Mutations in an antibody Fv against a DUF6514 family protein

The target is a DUF6514 family protein from an uncultured Oscillibacter species.

Target sequence: MKEKLIASLQIACEPGLPLSLRYYLLEEVRGSGALYGIKVVEETTRAAAVAPGVTRNRQYASELIARLAGEGVTPAGLADVLAGLL

Starting Fv, with the heavy and light chains each numbered sequentially: VH: QVQLQESGPGLVKPSETLSLTCTVSGGSISSGYWSWIRQPPGKGLEWIGYIYSDGRANYNPSLKSRVTISVDTAKNQFSLNLNSVTAADTAVYYCARTKYSEVFGTLYPAGMDVWGQGTPVTVSS VL: DIVMTQSPLSLPVTPGEPASMSCRSSQSLLISRGVNLLDWYLQKPGQSPQLLIYLASKRASGVSDRFSGSGSGTNFTLKISRVEAEDVGVYYCMQSSGRTDTFGPGTKVDIK

A model of the two together, with the target as the first chain:
Amino acid sequence: MKEKLIASLQIACEPGLPLSLRYYLLEEVRGSGALYGIKVVEETTRAAAVAPGVTRNRQYASELIARLAGEGVTPAGLADVLAGLL
Amino acid sequence: QVQLQESGPGLVKPSETLSLTCTVSGGSISSGYWSWIRQPPGKGLEWIGYIYSDGRANYNPSLKSRVTISVDTAKNQFSLNLNSVTAADTAVYYCARTKYSEVFGTLYPAGMDVWGQGTPVTVSS
Amino acid sequence: DIVMTQSPLSLPVTPGEPASMSCRSSQSLLISRGVNLLDWYLQKPGQSPQLLIYLASKRASGVSDRFSGSGSGTNFTLKISRVEAEDVGVYYCMQSSGRTDTFGPGTKVDIK
Repeated sequence: MKEKLIASLQIACEPGLPLSLRYYLLEEVRGSGALYGIKVVEETTRAAAVAPGVTRNRQYASELIARLAGEGVTPAGLADVLAGLL
Repeated sequence: QVQLQESGPGLVKPSETLSLTCTVSGGSISSGYWSWIRQPPGKGLEWIGYIYSDGRANYNPSLKSRVTISVDTAKNQFSLNLNSVTAADTAVYYCARTKYSEVFGTLYPAGMDVWGQGTPVTVSS
Repeated sequence: DIVMTQSPLSLPVTPGEPASMSCRSSQSLLISRGVNLLDWYLQKPGQSPQLLIYLASKRASGVSDRFSGSGSGTNFTLKISRVEAEDVGVYYCMQSSGRTDTFGPGTKVDIK
């Protein structure tokens, strides 16, 4: 499984420390193709969420990750947001 | 089972750089994060820093100006460099893996569940 | 920086009896979903540290149910329901709620 950083985001939070988020494309090679997933990490707490094997389309996965990052989706919110989109 | 083993010189001269390597076996370094901890003789544990498999690291503020942690995923290893050592850097150095645990679909750091055996380092002329 | 303190620093125990020790943090370790980023480790004489408790209250794999962790926010407790001779060593708490980790100073447990 390979991880590629796609986006980083800092969000001002009230109260306290800024929310620091990283969004990764996950690649799992299967036979002649690959499955692409998503990983979100919140850096202060090191909390993470993984949604493996979301799609076989790398472009779609990258665009989905960019949208998640633009919305500031957290590890706690990843599964719910994906359930609404897929 | 995941196993960790520290390696490197046991004696380092003052002002030189301490370099240690932790080799991971029985598992992959490609995810999670990996830590260096030290323990001076007769004293408690001191966290040095941790690194993710993508190379991002965080360091103990008291050591930050002198410490670098790096990862080599191809060799399944991560390393510690501590510059400009003094006698105060004499310690047993440990590497460790941080485990994740799931709570309501979110992974949280769940402690250092695998430790190396430790390697003693003496800083002396 | 989050400062971690532990009490007592030295804890003489009698095998068969309960033991208790505390850990305090200068800032809350409680994050979302009721999670406290606080771990407990035991270092037996001459050995590497071993994880006992993570997320304040969860026992690590292979750890006896004689050990229990509790607490939230800034105040945490480790209890041993019935001390055994192999429980001798130094017990450390550690926080991981910031970008950095901090160990407490340790509680040394010895047989009376």

All structures and effects described here come from computation, and none was measured in an experiment.

1. Heavy Y50Q with heavy S53G is flagged for a possible loss of predicted affinity. In the starting design, Y50 in CDR-H2 lies against target R46, while S53 only grazes target E3. The variant has no reliable modelled pose, so its new contacts cannot be read. An aromatic ring is a good partner for an arginine, and losing it is a plausible cause, but the two mutations cannot be separated. The starting design remains the running best.

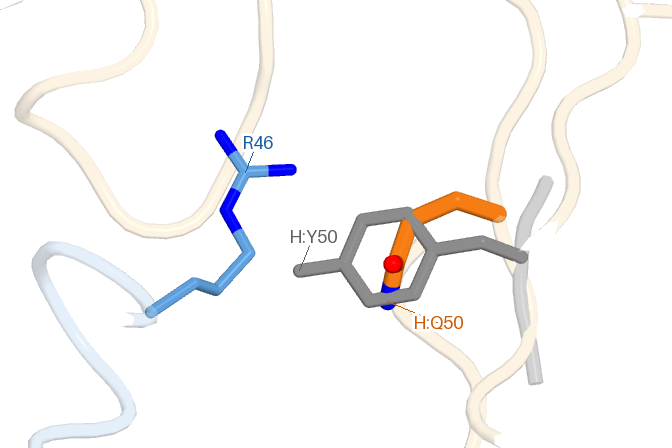
Heavy Y50Q is shown near target R46, with the old side chain gray, the new one orange and target residues blue, as in all the close-ups. Throughout, dashed lines are the polar contacts of just the one model drawn; the text follows the consensus of the predictions, so the two can differ.

2. Once heavy G105I and heavy Y108A are in the sequence, affinity is expected to be lower. Both sit in CDR-H3, where G105 brushes target A49 and Y108 rests against target A47. The model cannot place this variant with confidence. Alanine gives up the ring that covers A47, and isoleucine restricts a backbone that glycine leaves flexible, so either could be responsible. Neither is kept.

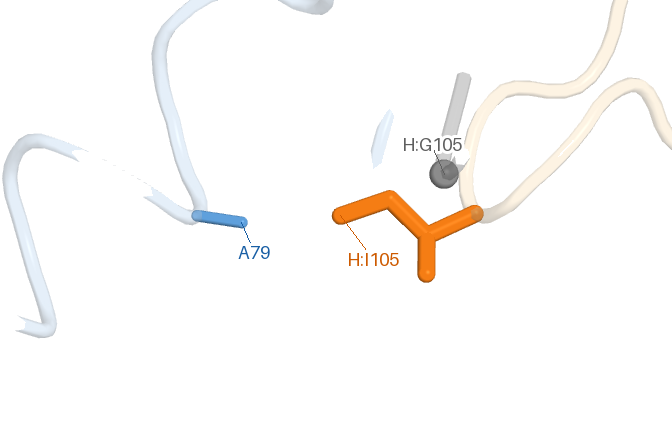
Heavy G105I is shown with target A79.

3. Per the model, light R99E probably impairs recognition of the target. R99, in CDR-L3, forms a salt bridge with target E43 and a hydrogen bond with target S20. The variant yields no dependable pose, but the chemistry suggests a reason: reversing the charge removes the salt bridge and would set one carboxylate near another. The arginine stays.

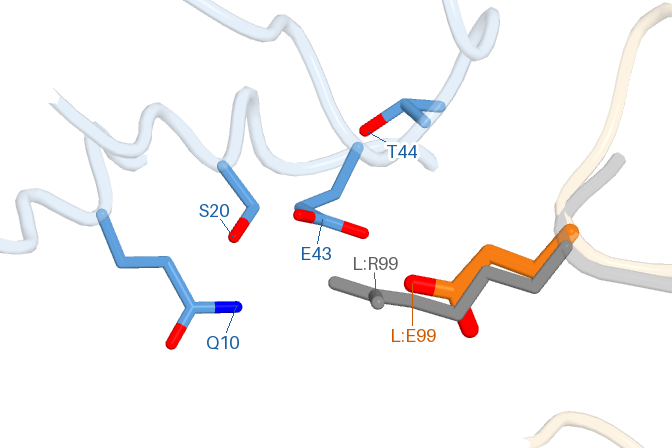
Light R99E is shown with target Q10, S20, E43 and T44.

4. Following heavy Y50F and light D101E, the target is predicted to be bound less well than by the running best. Both original residues meet target R46, Y50 with its ring and D101, in CDR-L3, through a salt bridge. These are conservative mutations, one dropping a hydroxyl and the other adding a methylene, yet the pose becomes uncertain. The fit around R46 may be exacting, though we cannot tell which change it objects to. Both are dropped.

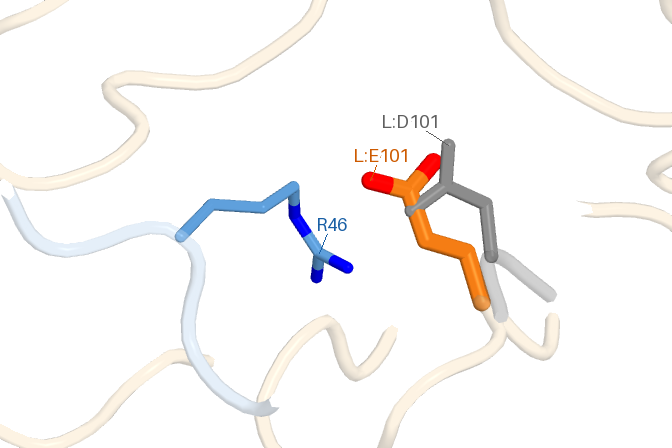
Light D101E is shown with target R46.

5. The variant with heavy S53N and heavy P109D seems, in the model, to bind less strongly than the running best. S53 has only its slight contact with target E3, whereas P109 in CDR-H3 sits against target R46. An aspartate near an arginine looks attractive on paper, but no convincing pose emerges. Proline's packing and its hold on the loop may matter more than an added charge, although S53N could also contribute. The running best is unchanged.

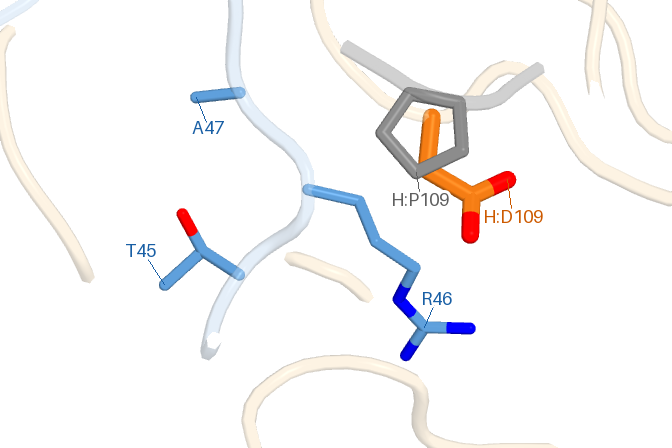
Heavy P109D is shown with target T45, R46 and A47.

6. Light I31N comes up as probably neutral for predicted affinity. I31 in CDR-L1 leans on target T45, and the asparagine makes no persistent contact with the target. Elsewhere, heavy Y100 gains packing against target A48 and heavy Y33 loses its packing against target R46. Either the isoleucine contributes little or these shifts offset its loss. The mutation is not carried forward.

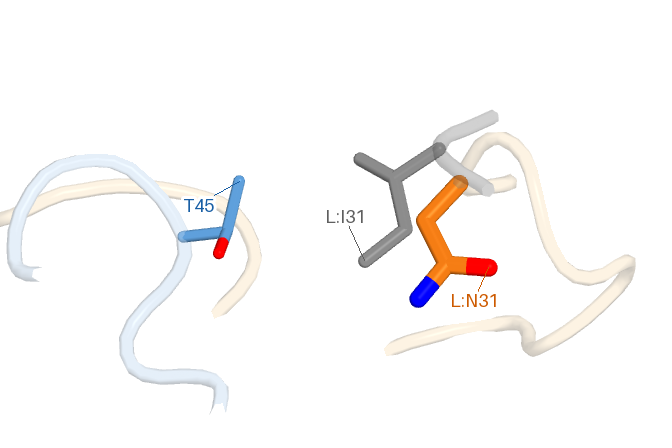
Light I31N is shown with target T45.

7. With heavy G105M alone in place, computed affinity is essentially unchanged. The glycine only skims target A49, while the methionine reaches target A79, a new contact that brings no evident benefit. There is room for a side chain here, which points toward Y108A as the trouble in variant 2, though a branched isoleucine need not behave like methionine. G105 is retained.

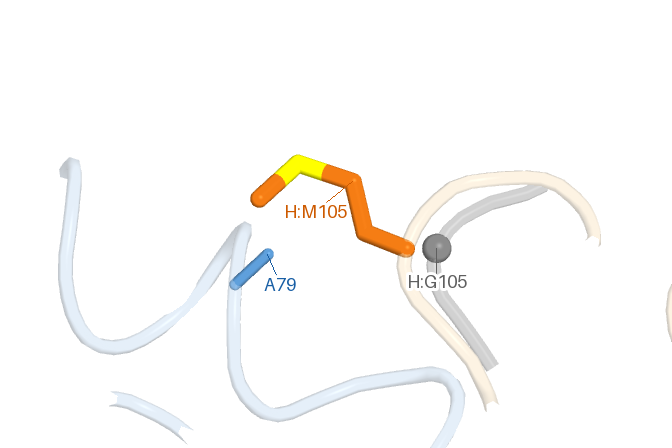
Heavy G105M is shown with target A79.

8. According to the model, heavy Y50K with light R33W probably weakens recognition of the target. Y50 lies against target R46, and R33 in CDR-L1 is at the fringe of target A76. No trustworthy pose is found for the variant. Lysine would replace the ring with a positive charge beside an arginine, a likely penalty, but the bulky tryptophan cannot be cleared of blame. The starting design still stands.

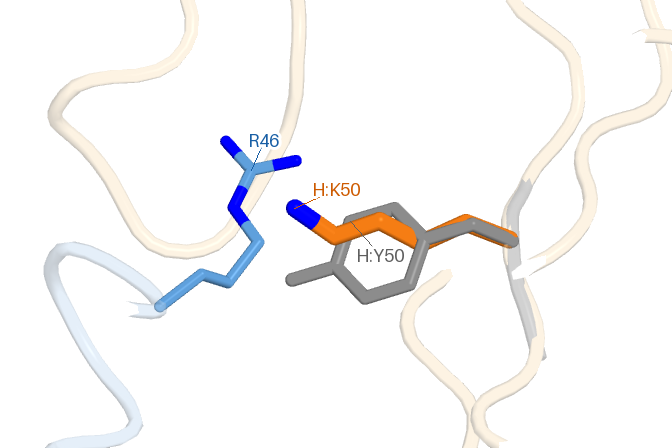
Heavy Y50K is shown with target R46, with the variant laid onto the earlier design's pose.

9. After heavy R56Y, the target is expected to be bound far better than by the running best. R56 in CDR-H2 has a mixed environment: it forms a salt bridge with target E43 but also presses against target R22, a like charge. Tyrosine lies against both and hydrogen-bonds to E43, so the likely gain is relief of the repulsion without loss of the packing. The interface also resettles. Heavy Y52 now hydrogen-bonds to target E3 and K39 and meets target Y24, while heavy Y33 and the backbone of light S96 and G98 give up hydrogen bonds to target R46. This variant becomes the running best.

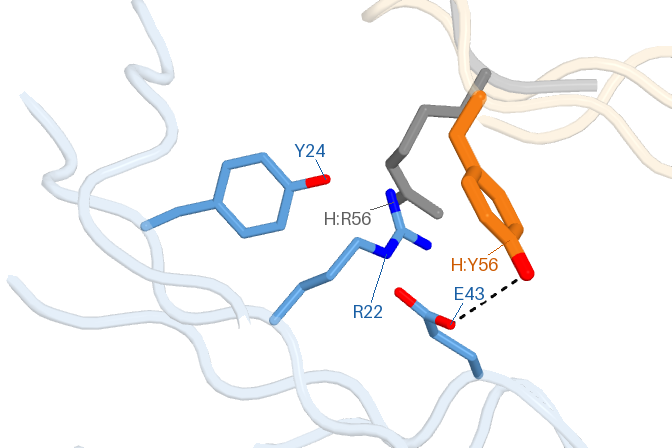
Heavy R56Y is shown with target R22, Y24 and E43.

10. The heavy Y56I variant appears, by prediction, to bind about as strongly as the running best. Isoleucine keeps the contact with target R22 but loses both the packing and the hydrogen bond with target E43. That this costs so little supports the idea that removing the positive charge was the important step. Y56 stays.

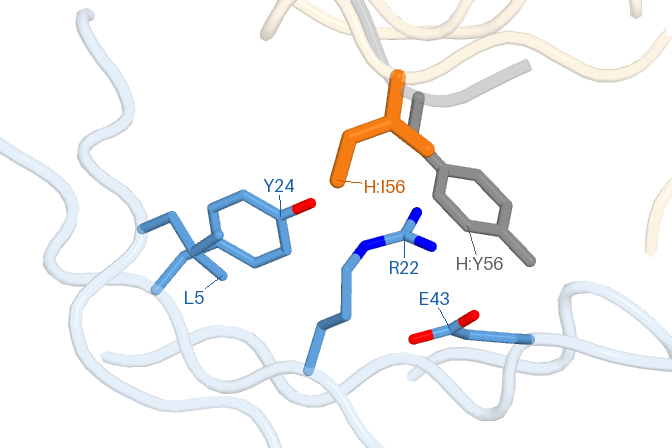
Heavy Y56I is shown with target L5, R22, Y24 and E43.

11. Heavy Y56F is flagged as making little difference to predicted affinity. Phenylalanine still covers target R22 and E43, and only the hydrogen bond to E43 disappears. This is a clean test of the tyrosine hydroxyl, and it appears dispensable. The running best keeps its tyrosine.

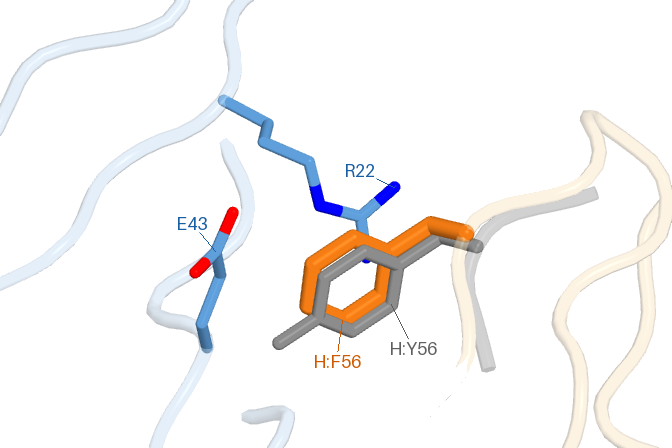
Heavy Y56F is shown with target R22 and E43.

12. Once heavy Y50S is introduced, affinity is predicted to be much lower. The tyrosine lies against target R46, and with serine the model no longer settles on a pose. Here position 50 changes alone, so the loss can be assigned to it. Serine is presumably too small to support the arginine. That fits the earlier losses with glutamine and lysine, while the phenylalanine variant, confounded by its partner mutation, leaves open whether a ring alone is enough. Y50 is retained.

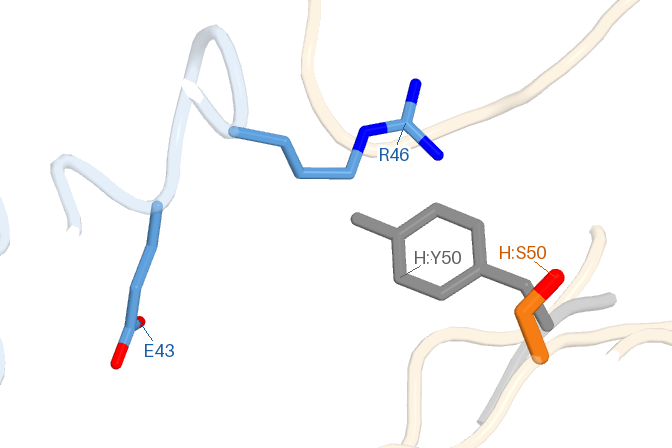
Heavy Y50S is shown with target E43 and R46.

13. In the model, heavy P109R with light G98L probably impairs recognition severely. P109 nestles against target T45 and R46. The arginine keeps contact with R46, adds a backbone hydrogen bond to it and forms a salt bridge with target E43, but also brings its charge close to that of R46. In CDR-L3, G98 scarcely reaches target T44, whereas leucine meets target L17. Meanwhile light R99 loses its own salt bridge to E43, and light R33 loses a hydrogen bond to the backbone of target A76. The new contacts may be outweighed by repulsion and by disturbance of loops that favor proline and glycine, but the blame cannot be divided. Both mutations are discarded.

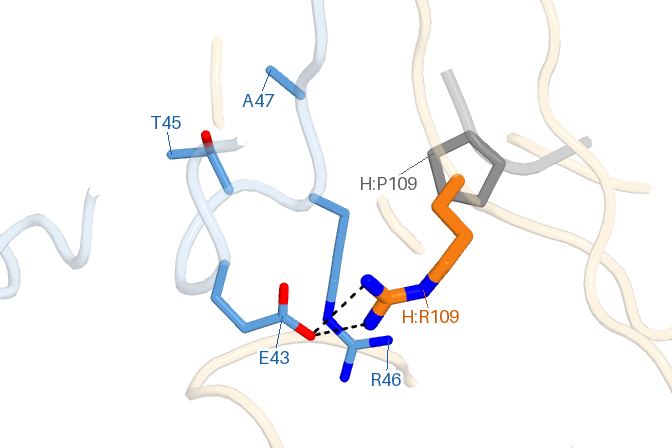
Heavy P109R is shown with target E43, T45, R46 and A47.

14. With light I31W and light D101S, the target is expected to be bound worse than by the running best. Tryptophan extends the contact at position 31 from target T45 to T44 as well. Serine still hydrogen-bonds to target R46, but the salt bridge is gone. Since position 31 tolerated asparagine, the lost charge pairing is the likelier cause, though tryptophan's bulk is not tested alone. Neither mutation is kept.

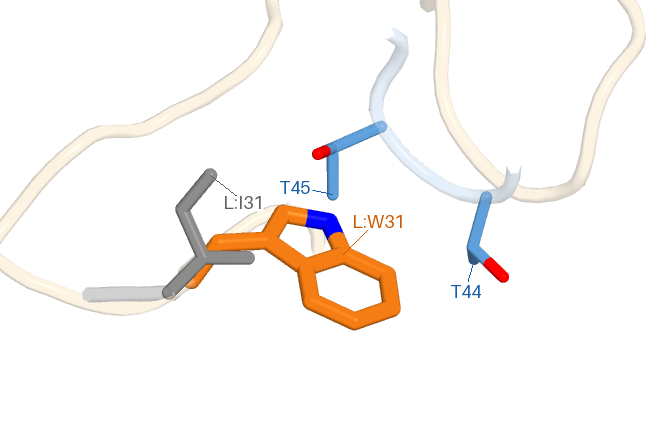
Light I31W is shown with target T44 and T45.

15. The heavy T106L variant seems, in the model, to bind more strongly than the running best. T106 in CDR-H3 hovers near target A47, A48, P75 and A76 with little real contact. Leucine settles against target A49, P75 and A76, a nonpolar patch where a strand meets a helix. The longer hydrophobic side chain probably fills space that threonine leaves open, and the gain comes despite the loss of the hydrogen bond from light R33 to the backbone of A76. T106L joins R56Y in the running best.

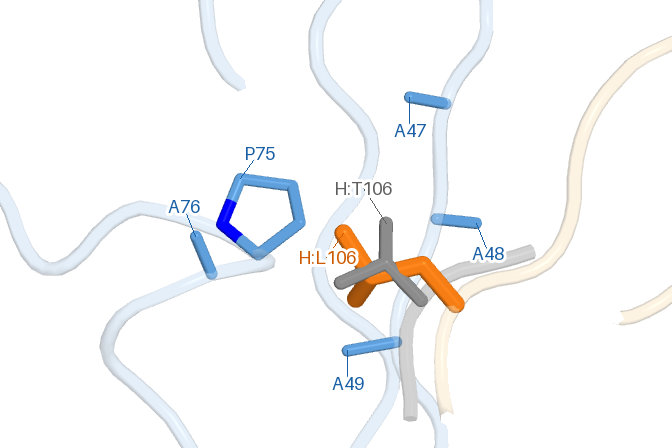
Heavy T106L is shown with target A47, A48, A49, P75 and A76.

16. Heavy S31R with heavy L107I is flagged for a possible drop in predicted affinity. In CDR-H1, S31 grazes target E3, and arginine merely brushes target M1 and E3 without forming a salt bridge. In CDR-H3, isoleucine preserves the backbone hydrogen bond and packing that L107 has with target A48, and adds contact with target V50. Light R99 loses a backbone hydrogen bond with target T44, but the contacts do not clearly explain the result. The pair is dropped.

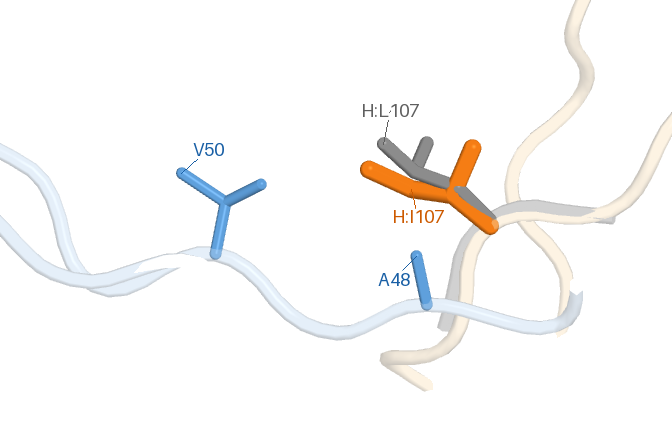
Heavy L107I is shown with target A48 and V50.

17. Once heavy Y56M is in the sequence, computed affinity stays about the same. Like isoleucine, methionine rests against target R22 and gives up tyrosine's contacts with target E43. Aromatic, branched and flexible side chains all serve here, which suggests that the position mainly needs an uncharged, fairly large residue against R22. Y56 remains.

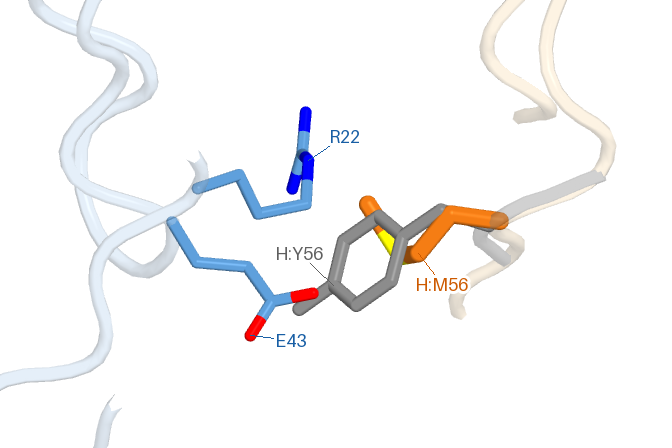
Heavy Y56M is shown with target R22 and E43.

18. Per the model, heavy Y108F with light S97D probably enhances recognition of the target. Phenylalanine lies against target A47 just as tyrosine does, and the aspartate in CDR-L3, like the serine, only skirts target T44 and T45. Next door, light G98 gains a backbone hydrogen bond with T44, while light R99 loses a hydrogen bond to that residue. A less polar ring may suit the alanine, or CDR-L3 may sit better, but neither mutation is isolated and the contacts do not decide it. Both are carried forward.

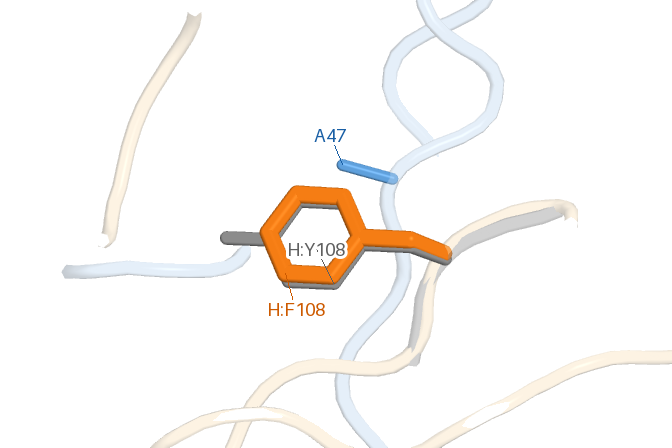
Heavy Y108F is shown with target A47.

The best design overall carries heavy R56Y, T106L and Y108F with light S97D. It has a confidently modelled interface and is predicted to bind far better than the starting Fv.

Final sequence: VH: QVQLQESGPGLVKPSETLSLTCTVSGGSISSGYWSWIRQPPGKGLEWIGYIYSDGYANYNPSLKSRVTISVDTAKNQFSLNLNSVTAADTAVYYCARTKYSEVFGLLFPAGMDVWGQGTPVTVSS VL: DIVMTQSPLSLPVTPGEPASMSCRSSQSLLISRGVNLLDWYLQKPGQSPQLLIYLASKRASGVSDRFSGSGSGTNFTLKISRVEAEDVGVYYCMQSDGRTDTFGPGTKVDIK

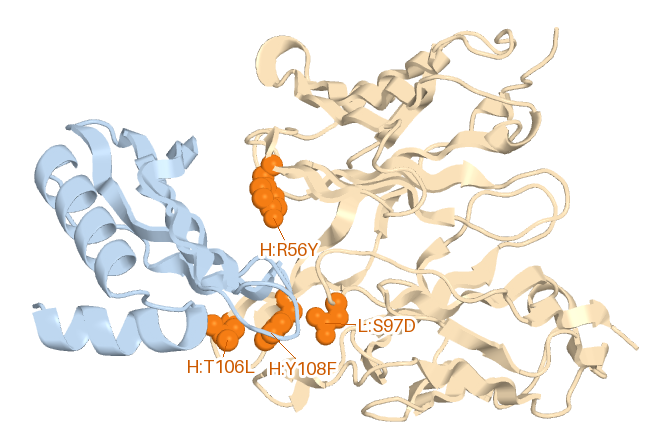
The whole final complex is shown with the target pale blue, the binder pale orange and the side chains that differ from the start as orange spheres.

The predictions favor a binder built around target R46, with heavy Y33, Y50 and P109 against the arginine, heavy Y100 bonded to its backbone and light D101 pairing with its charge. The case for keeping Y50 is the most direct, while that for P109 and D101 rests on paired mutations. Beside target R22, they favor a sizeable uncharged residue at heavy 56, whether tyrosine, phenylalanine, isoleucine or methionine. Nearby in the final model, heavy D54 forms a salt bridge with R22, and heavy Y52 engages target E3, Y24 and K39.

Along target A47 to A49 and on to P75 and A76, the preference is for nonpolar CDR-H3 side chains: leucine at heavy 106, L107 with its backbone bond to A48, and a ring at 108. Light R99 is best kept, and in the final model it holds target P18, S20 and T44. Heavy 105 accepts methionine and light 31 accepts asparagine, without benefit. The predictions argue against a positive charge beside target R22, and probably beside R46, against an acid at light 99, and against a small side chain at heavy 50.